# Editing a minibinder against a MORN repeat protein

Our target was a MORN repeat protein from Neisseriaceae, or possibly one domain of it. The site was a patch of strands and loops where hydrophobic side chains lay among charged ones.

Target sequence: MKKYLFLLINFYIASAWAQQLNHQGCAYQGDVVQNKPHGKGVLTCPDGRIYTGDFVRGEFEGQGQYIVPNQHGILITPFGMNSDKLKNMVLVGHFSRGMAHGKFKVYQDGNYLFNFTFHQGIARDMKLAK

Starting minibinder, 71 residues: MTEEERKKIEKILKEYRKIVKKKGIKELSKEFRDEVAKKAIKEEGIPEKLAEAAGDFLAMLVEIEEAKKKQ

Predicted starting complex, target first:
Amino acid sequence: MKKYLFLLINFYIASAWAQQLNHQGCAYQGDVVQNKPHGKGVLTCPDGRIYTGDFVRGEFEGQGQYIVPNQHGILITPFGMNSDKLKNMVLVGHFSRGMAHGKFKVYQDGNYLFNFTFHQGIARDMKLAK
Amino acid sequence: MTEEERKKIEKILKEYRKIVKKKGIKELSKEFRDEVAKKAIKEEGIPEKLAEAAGDFLAMLVEIEEAKKKQ
């Protein structure tokens, strides 16, 4: 008789851990307020784009990591650049209202190669990492 | 990236920026980017992935510089 009660308890726990929110066609796992990404989370898109970091009211906001997929022809909106130019890059820095802003460390294959500087999703400067 | 690799890449980038400016190139084709990478490998011995990144970097830098002229 307690067997099915144990299963029900585990089902509730598993359901809470398995909860995902579809956000703009991507899978979101993380903090949620009013059914929107808010706080810390991970957004994983079907095309391979992955953002890990802070959100405010559904937008990238604060510190984050953005992984660009190895696929052609995708606009990477936060950086205002096509994936062909950002191929295999991981960009780490600050986001404001969904857009890259300030200095970003840029990695390829785990190697720190570049510093990019953005102003609200528009690249303004690029330097080799020291 | 090692300091030696960085210096070799900066040398190649400086050389190609002069060429881009002299010829009035406003956007690098994929073929041009690949040519930059091949020269970096052949003449400076830069590892292939890093040489490809340098070519892509040059292309992005040229686009930024051209975008600034239109503002």

The binder's third helix lay across target Phe114, Phe116 and Met126, while its first helix met target Leu128. Every structure and binding effect here, however believable, was computed rather than measured. Each candidate was made from, and compared with, the current lead, the best design up to that point.

## E5N

We began with binder Glu5, in the first helix, which had no lasting contact with the target. The E5N variant showed reduced predicted binding. The model could not place it reliably, and the contacts did not explain why.

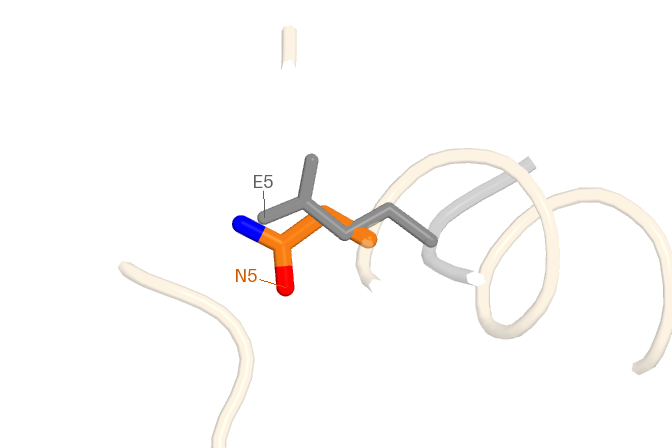
E5N, with the old side chain gray and the new one orange; target residues, blue elsewhere, were too distant to draw. Here and below, any dashes link polar atoms that lie close in one sampled model; only those that persist from model to model count as bonds in the text.

## E5N, A40L and E52K

Next, E5N returned alongside A40L in the second helix and E52K in the third. None of the original residues steadily touched the target. When these edits were made together, predicted binding went up sharply, and this became the current lead, carrying all three forward.

The new side chains made no steady target contacts either. Elsewhere, binder Met1 gained a backbone hydrogen bond with target Tyr112, binder Asp56 and Arg33 approached target Lys85, and binder Ala53 left target Phe114. The benefit was presumably indirect, perhaps a shift in how the helices sat, and no single edit could be credited.

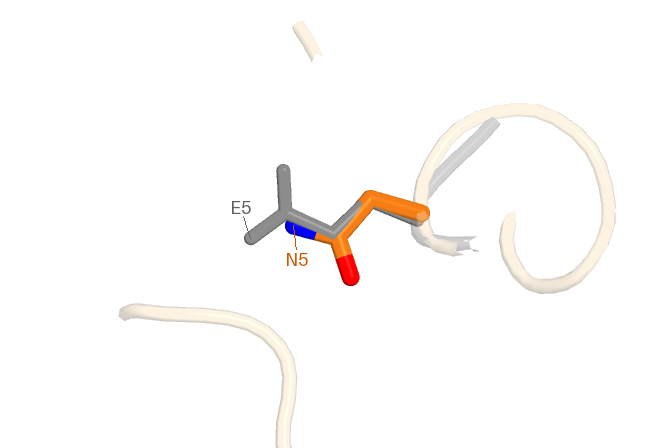
E5N in this candidate, with no target residue near enough to draw.

## D56F, F57A and I64L

In the third helix, Asp56 touched target Lys85, Phe57 rested against target Phe114 and Met126 through Leu128, and Ile64 met target Phe116 and Ala123 through Met126. Per the model, these edits probably lowered affinity greatly. No dependable binding arrangement emerged. Losing the aromatic ring was a plausible cause, though any edit could have contributed.

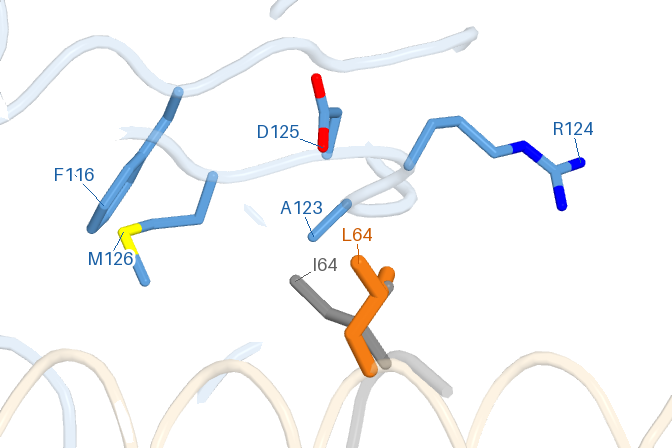
I64L beside target Phe116 and Ala123 through Met126.

## R6K, E10R and L61V

First-helix Arg6 and Glu10 both touched target Leu128, with Arg6 also reaching Lys130, while third-helix Leu61 met target Met126. The variant showed much weaker predicted binding, and its position was uncertain. Reversing a charge near target lysines, or shortening the other side chains, might have been responsible.

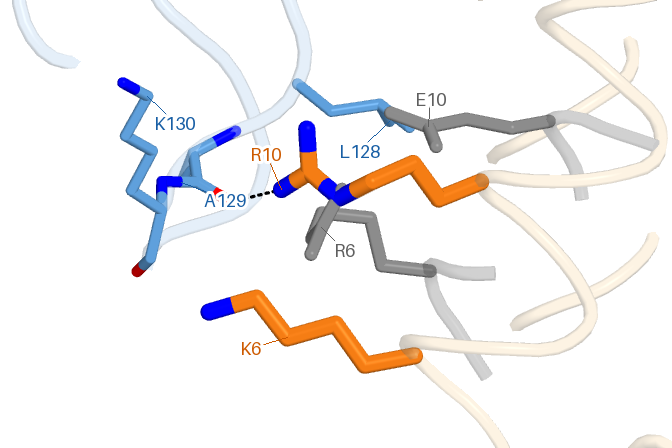
R6K and E10R near target Leu128, Ala129 and Lys130.

## F57L

This candidate changed only Phe57, whose ring spanned target Phe114 and Met126 through Leu128. With leucine there, modelled binding went down steeply.

Leu57 kept those partners except Lys127, and the hydrogen bond from binder Met1 to target Tyr112 disappeared. Being hydrophobic was apparently not enough: a broad, flat ring probably covered these strands better.

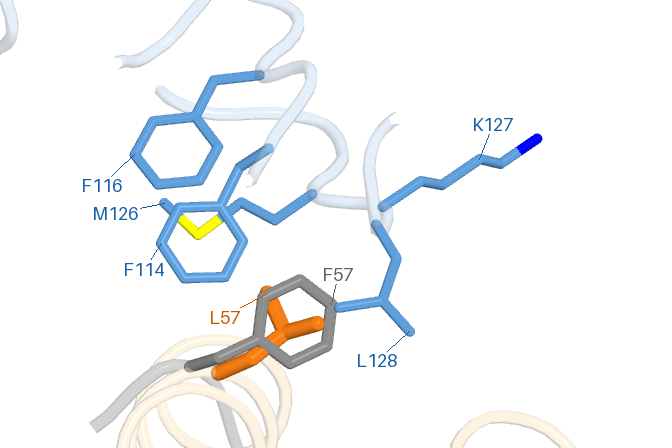
F57L against target Phe114, Phe116 and Met126 through Leu128.

## E10F

Back in the first helix, Glu10 lay against target Leu128. Per the model, E10F probably boosted affinity, and the edit joined the current lead.

Phe10 touched the same leucine. The likely difference was chemical, since a nonpolar ring can shield leucine from water without the cost of partly burying a charge.

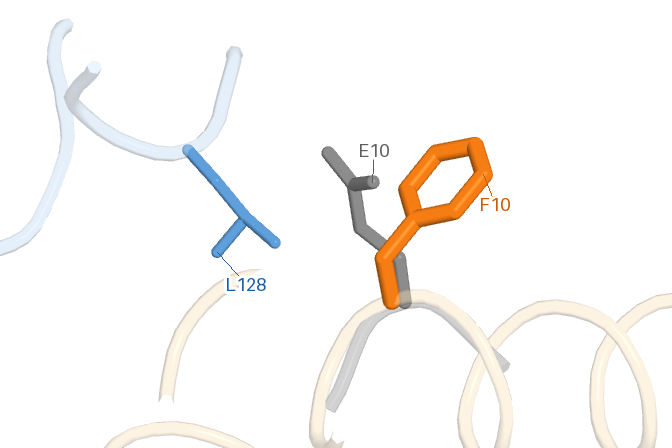
E10F beside target Leu128.

## R6Y

One helical turn away, binder Arg6 also leaned on target Leu128. The R6Y variant showed greatly reduced predicted binding and could not be docked with confidence. Perhaps a rigid ring did not fit where arginine's long, flexible chain had.

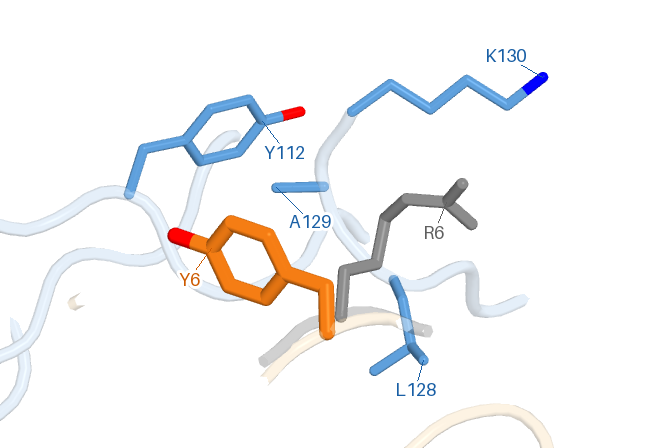
R6Y laid onto the earlier design's pose, near target Tyr112 and Leu128 through Lys130.

## K68A

Near the end of the third helix, Lys68 lay along target Arg124 and hydrogen-bonded to its backbone. When it became alanine, computed binding fell a long way, leaving no reliable placement. Alanine's side chain had neither the reach nor the hydrogen-bond donor, so this end of the helix probably lost an anchor.

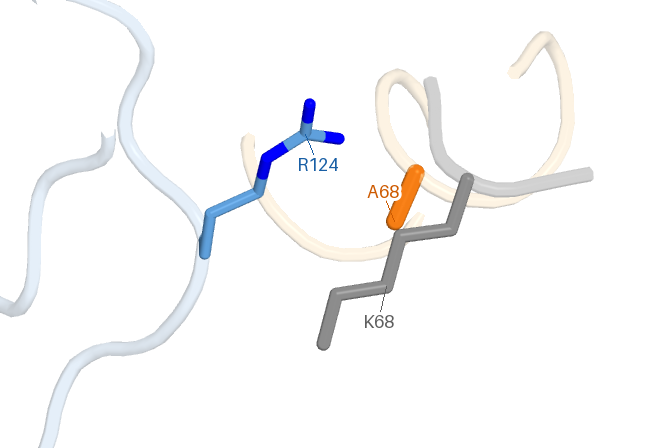
K68A beside target Arg124.

## R6D, K49S and M60L

Here Arg6, the neighbor of target Leu128, changed along with two third-helix residues. Lys49 touched target Gln108 and formed a salt bridge with Asp109, while Met60 nestled among target Lys85, Leu86, Phe114, Phe116 and Met126. The model suggested that the combination lowered affinity severely. The complex was poorly defined, and the missing salt bridge was only one of several possible causes.

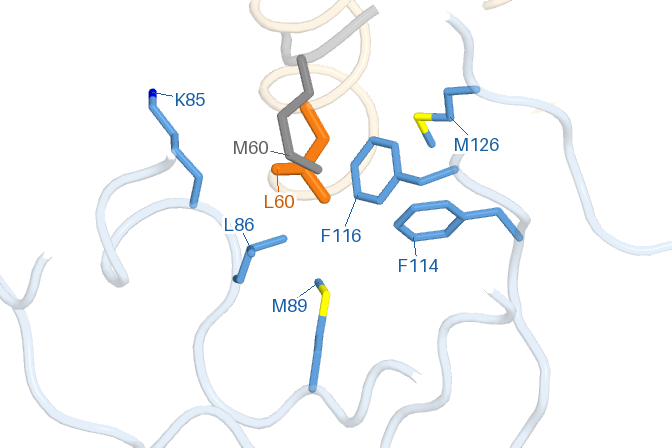
M60L among target Lys85, Leu86, Met89, Phe114, Phe116 and Met126.

## K49Y, F57N and K68R

These edits ran along the third helix, replacing Lys49 at target Asp109, Phe57 at the hydrophobic strands and Lys68 at target Arg124. The variant showed far poorer predicted binding, with no trustworthy arrangement. Removing a charge partner and putting a polar group on a greasy surface could both have hurt.

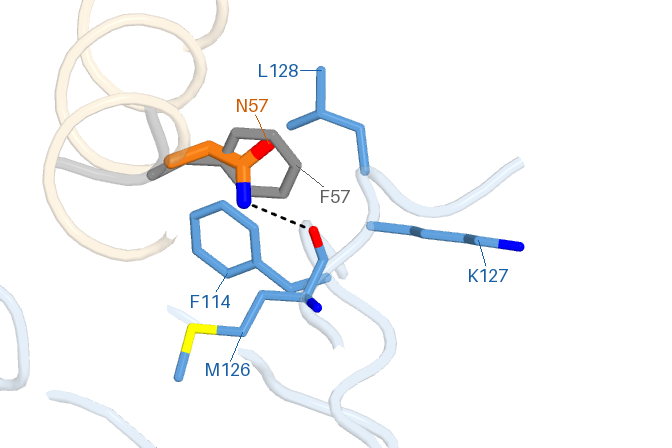
F57N facing target Phe114 and Met126 through Leu128.

## I64F

Binder Ile64 sat between target Phe116 and the stretch from Ala123 to Met126. With phenylalanine in its place, predicted binding dropped heavily.

Phe64 retained target Ala123, Arg124 and Met126 but lost Phe116 and Asp125, and binder Phe10 came off target Leu128. The bulkier ring may have levered the binder out of position.

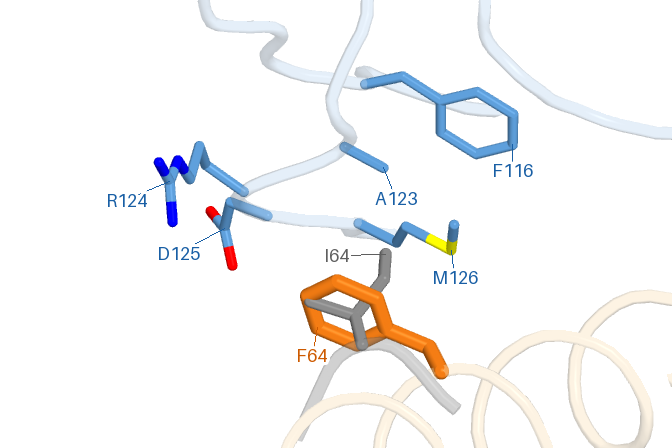
I64F near target Phe116 and Ala123 through Met126.

## I64K

The same isoleucine, with the same neighbors, next became lysine. Per the model, I64K probably cost a great deal of affinity.

Lys64 reached target Arg124 through Met126 but no longer the nonpolar Phe116 or Ala123. Together with I64F, this suggested a recess suited to a compact hydrophobic side chain.

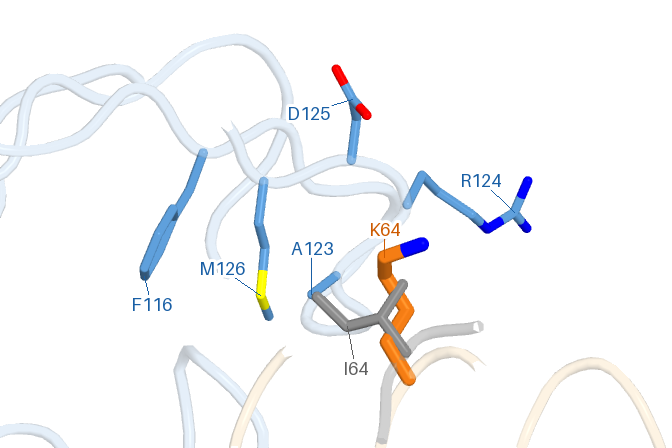
I64K near target Phe116 and Ala123 through Met126.

## E63D

Glu63, in the third helix, formed a salt bridge with target Lys85. The E63D variant showed essentially unchanged predicted binding, and the current lead stayed. The shorter Asp63 only grazed that lysine, so the bridge probably contributed little, perhaps because binder Asp56 was also nearby.

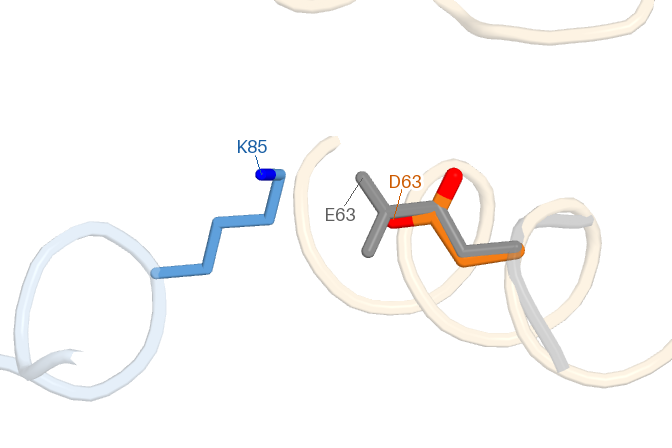
E63D beside target Lys85.

## M60H

Binder Met60 reached from the target's Lys85 and Leu86 loop across to Phe114, Phe116 and Met126. When histidine replaced it, expected binding went down sharply, and the model settled on no clear placement. A stiff, polar ring was probably a poor substitute for flexible methionine in this largely oily hollow.

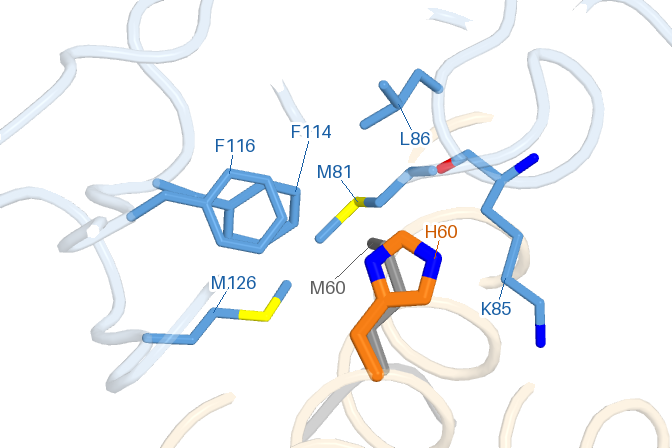
M60H among target Met81, Lys85, Leu86, Phe114, Phe116 and Met126.

## K49E

This edit reversed the charge of binder Lys49, the salt-bridge partner of target Asp109. According to the model, it probably lowered affinity by a wide margin. No convincing complex formed, plausibly because attraction had turned into repulsion.

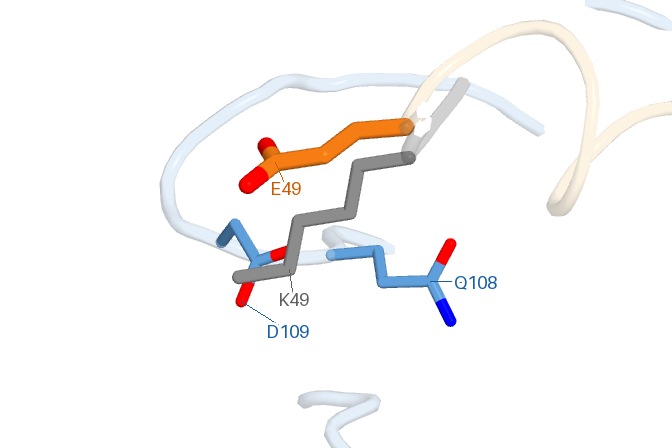
K49E near target Gln108 and Asp109.

## F10E, F57L and M60A

This candidate replaced Phe10 at target Leu128, along with Phe57 and Met60, which shared target Phe114 and Met126. It showed greatly reduced binding in the prediction.

Leu57 still lay on the strands, but Glu10 only brushed target Leu128, and Ala60 scarcely reached target Leu86 and Met126. Thinner hydrophobic coverage was the likely reason, although F57L alone had already been very costly.

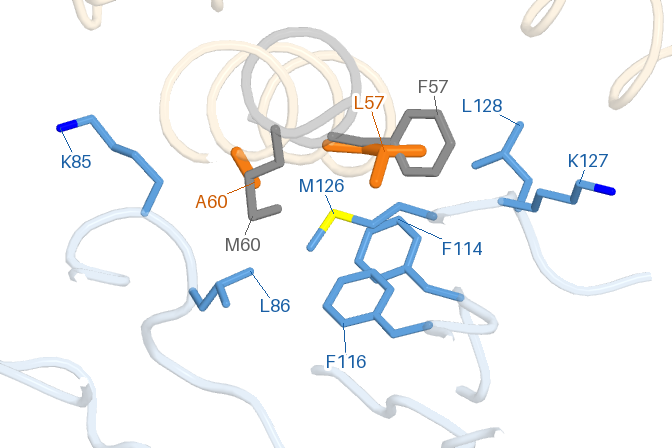
F57L and M60A with target Lys85, Leu86, Phe114, Phe116 and Met126 through Leu128.

## R33Q, K49N and M60V

Second-helix Arg33 touched target Lys85 despite their like charges, Lys49 paired with target Asp109, and Met60 filled the hydrophobic hollow. With all three replaced, modelled binding fell steeply.

Gln33 and Asn49 made no lasting target contact, and Val60 kept only target Lys85. Any relief from repulsion was probably outweighed by the lost salt bridge and packing.

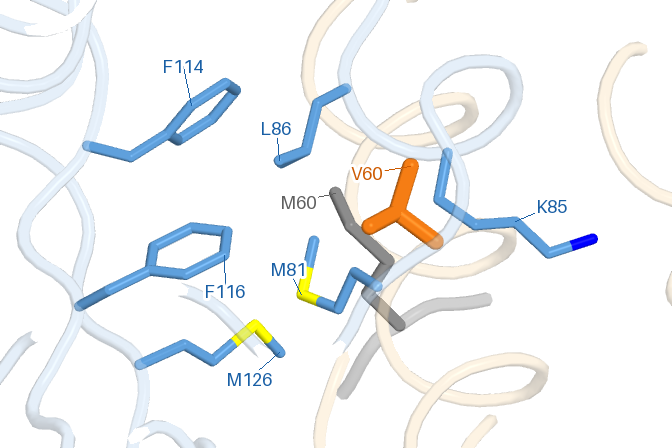
M60V among target Met81, Lys85, Leu86, Phe114, Phe116 and Met126.

## What the predictions favored

The best design carried E5N, E10F, A40L and E52K. It was predicted to bind far better than the start, with a confidently modelled interface.

Final sequence: MTEENRKKIFKILKEYRKIVKKKGIKELSKEFRDEVAKKLIKEEGIPEKLAKAAGDFLAMLVEIEEAKKKQ

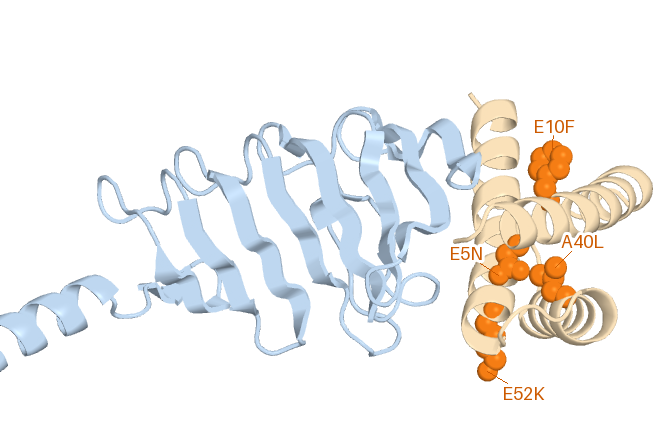
The final complex, with the target pale blue, the binder pale orange and the edited side chains as orange spheres.

So what did this target want? The predictions favored a hydrophobic stripe along the binder's third helix: aromatic Phe57, flexible Met60 and compact Ile64, together covering target Phe114, Phe116 and Met126. Lysines flanked that stripe, with Lys49 pairing with target Asp109 and Lys68 reaching the backbone of target Arg124. Against target Leu128, the model preferred phenylalanine at binder position 10 and arginine at position 6. It also favored Asn5, Leu40 and Lys52 as a set, away from direct contact.

Shortening binder Glu63 was tolerated. The changes to avoid, by these predictions, were shrinking Phe57, putting a polar ring at 60, adding bulk or charge at 64, reversing the charge at 49, truncating Lys68 and placing tyrosine at 6.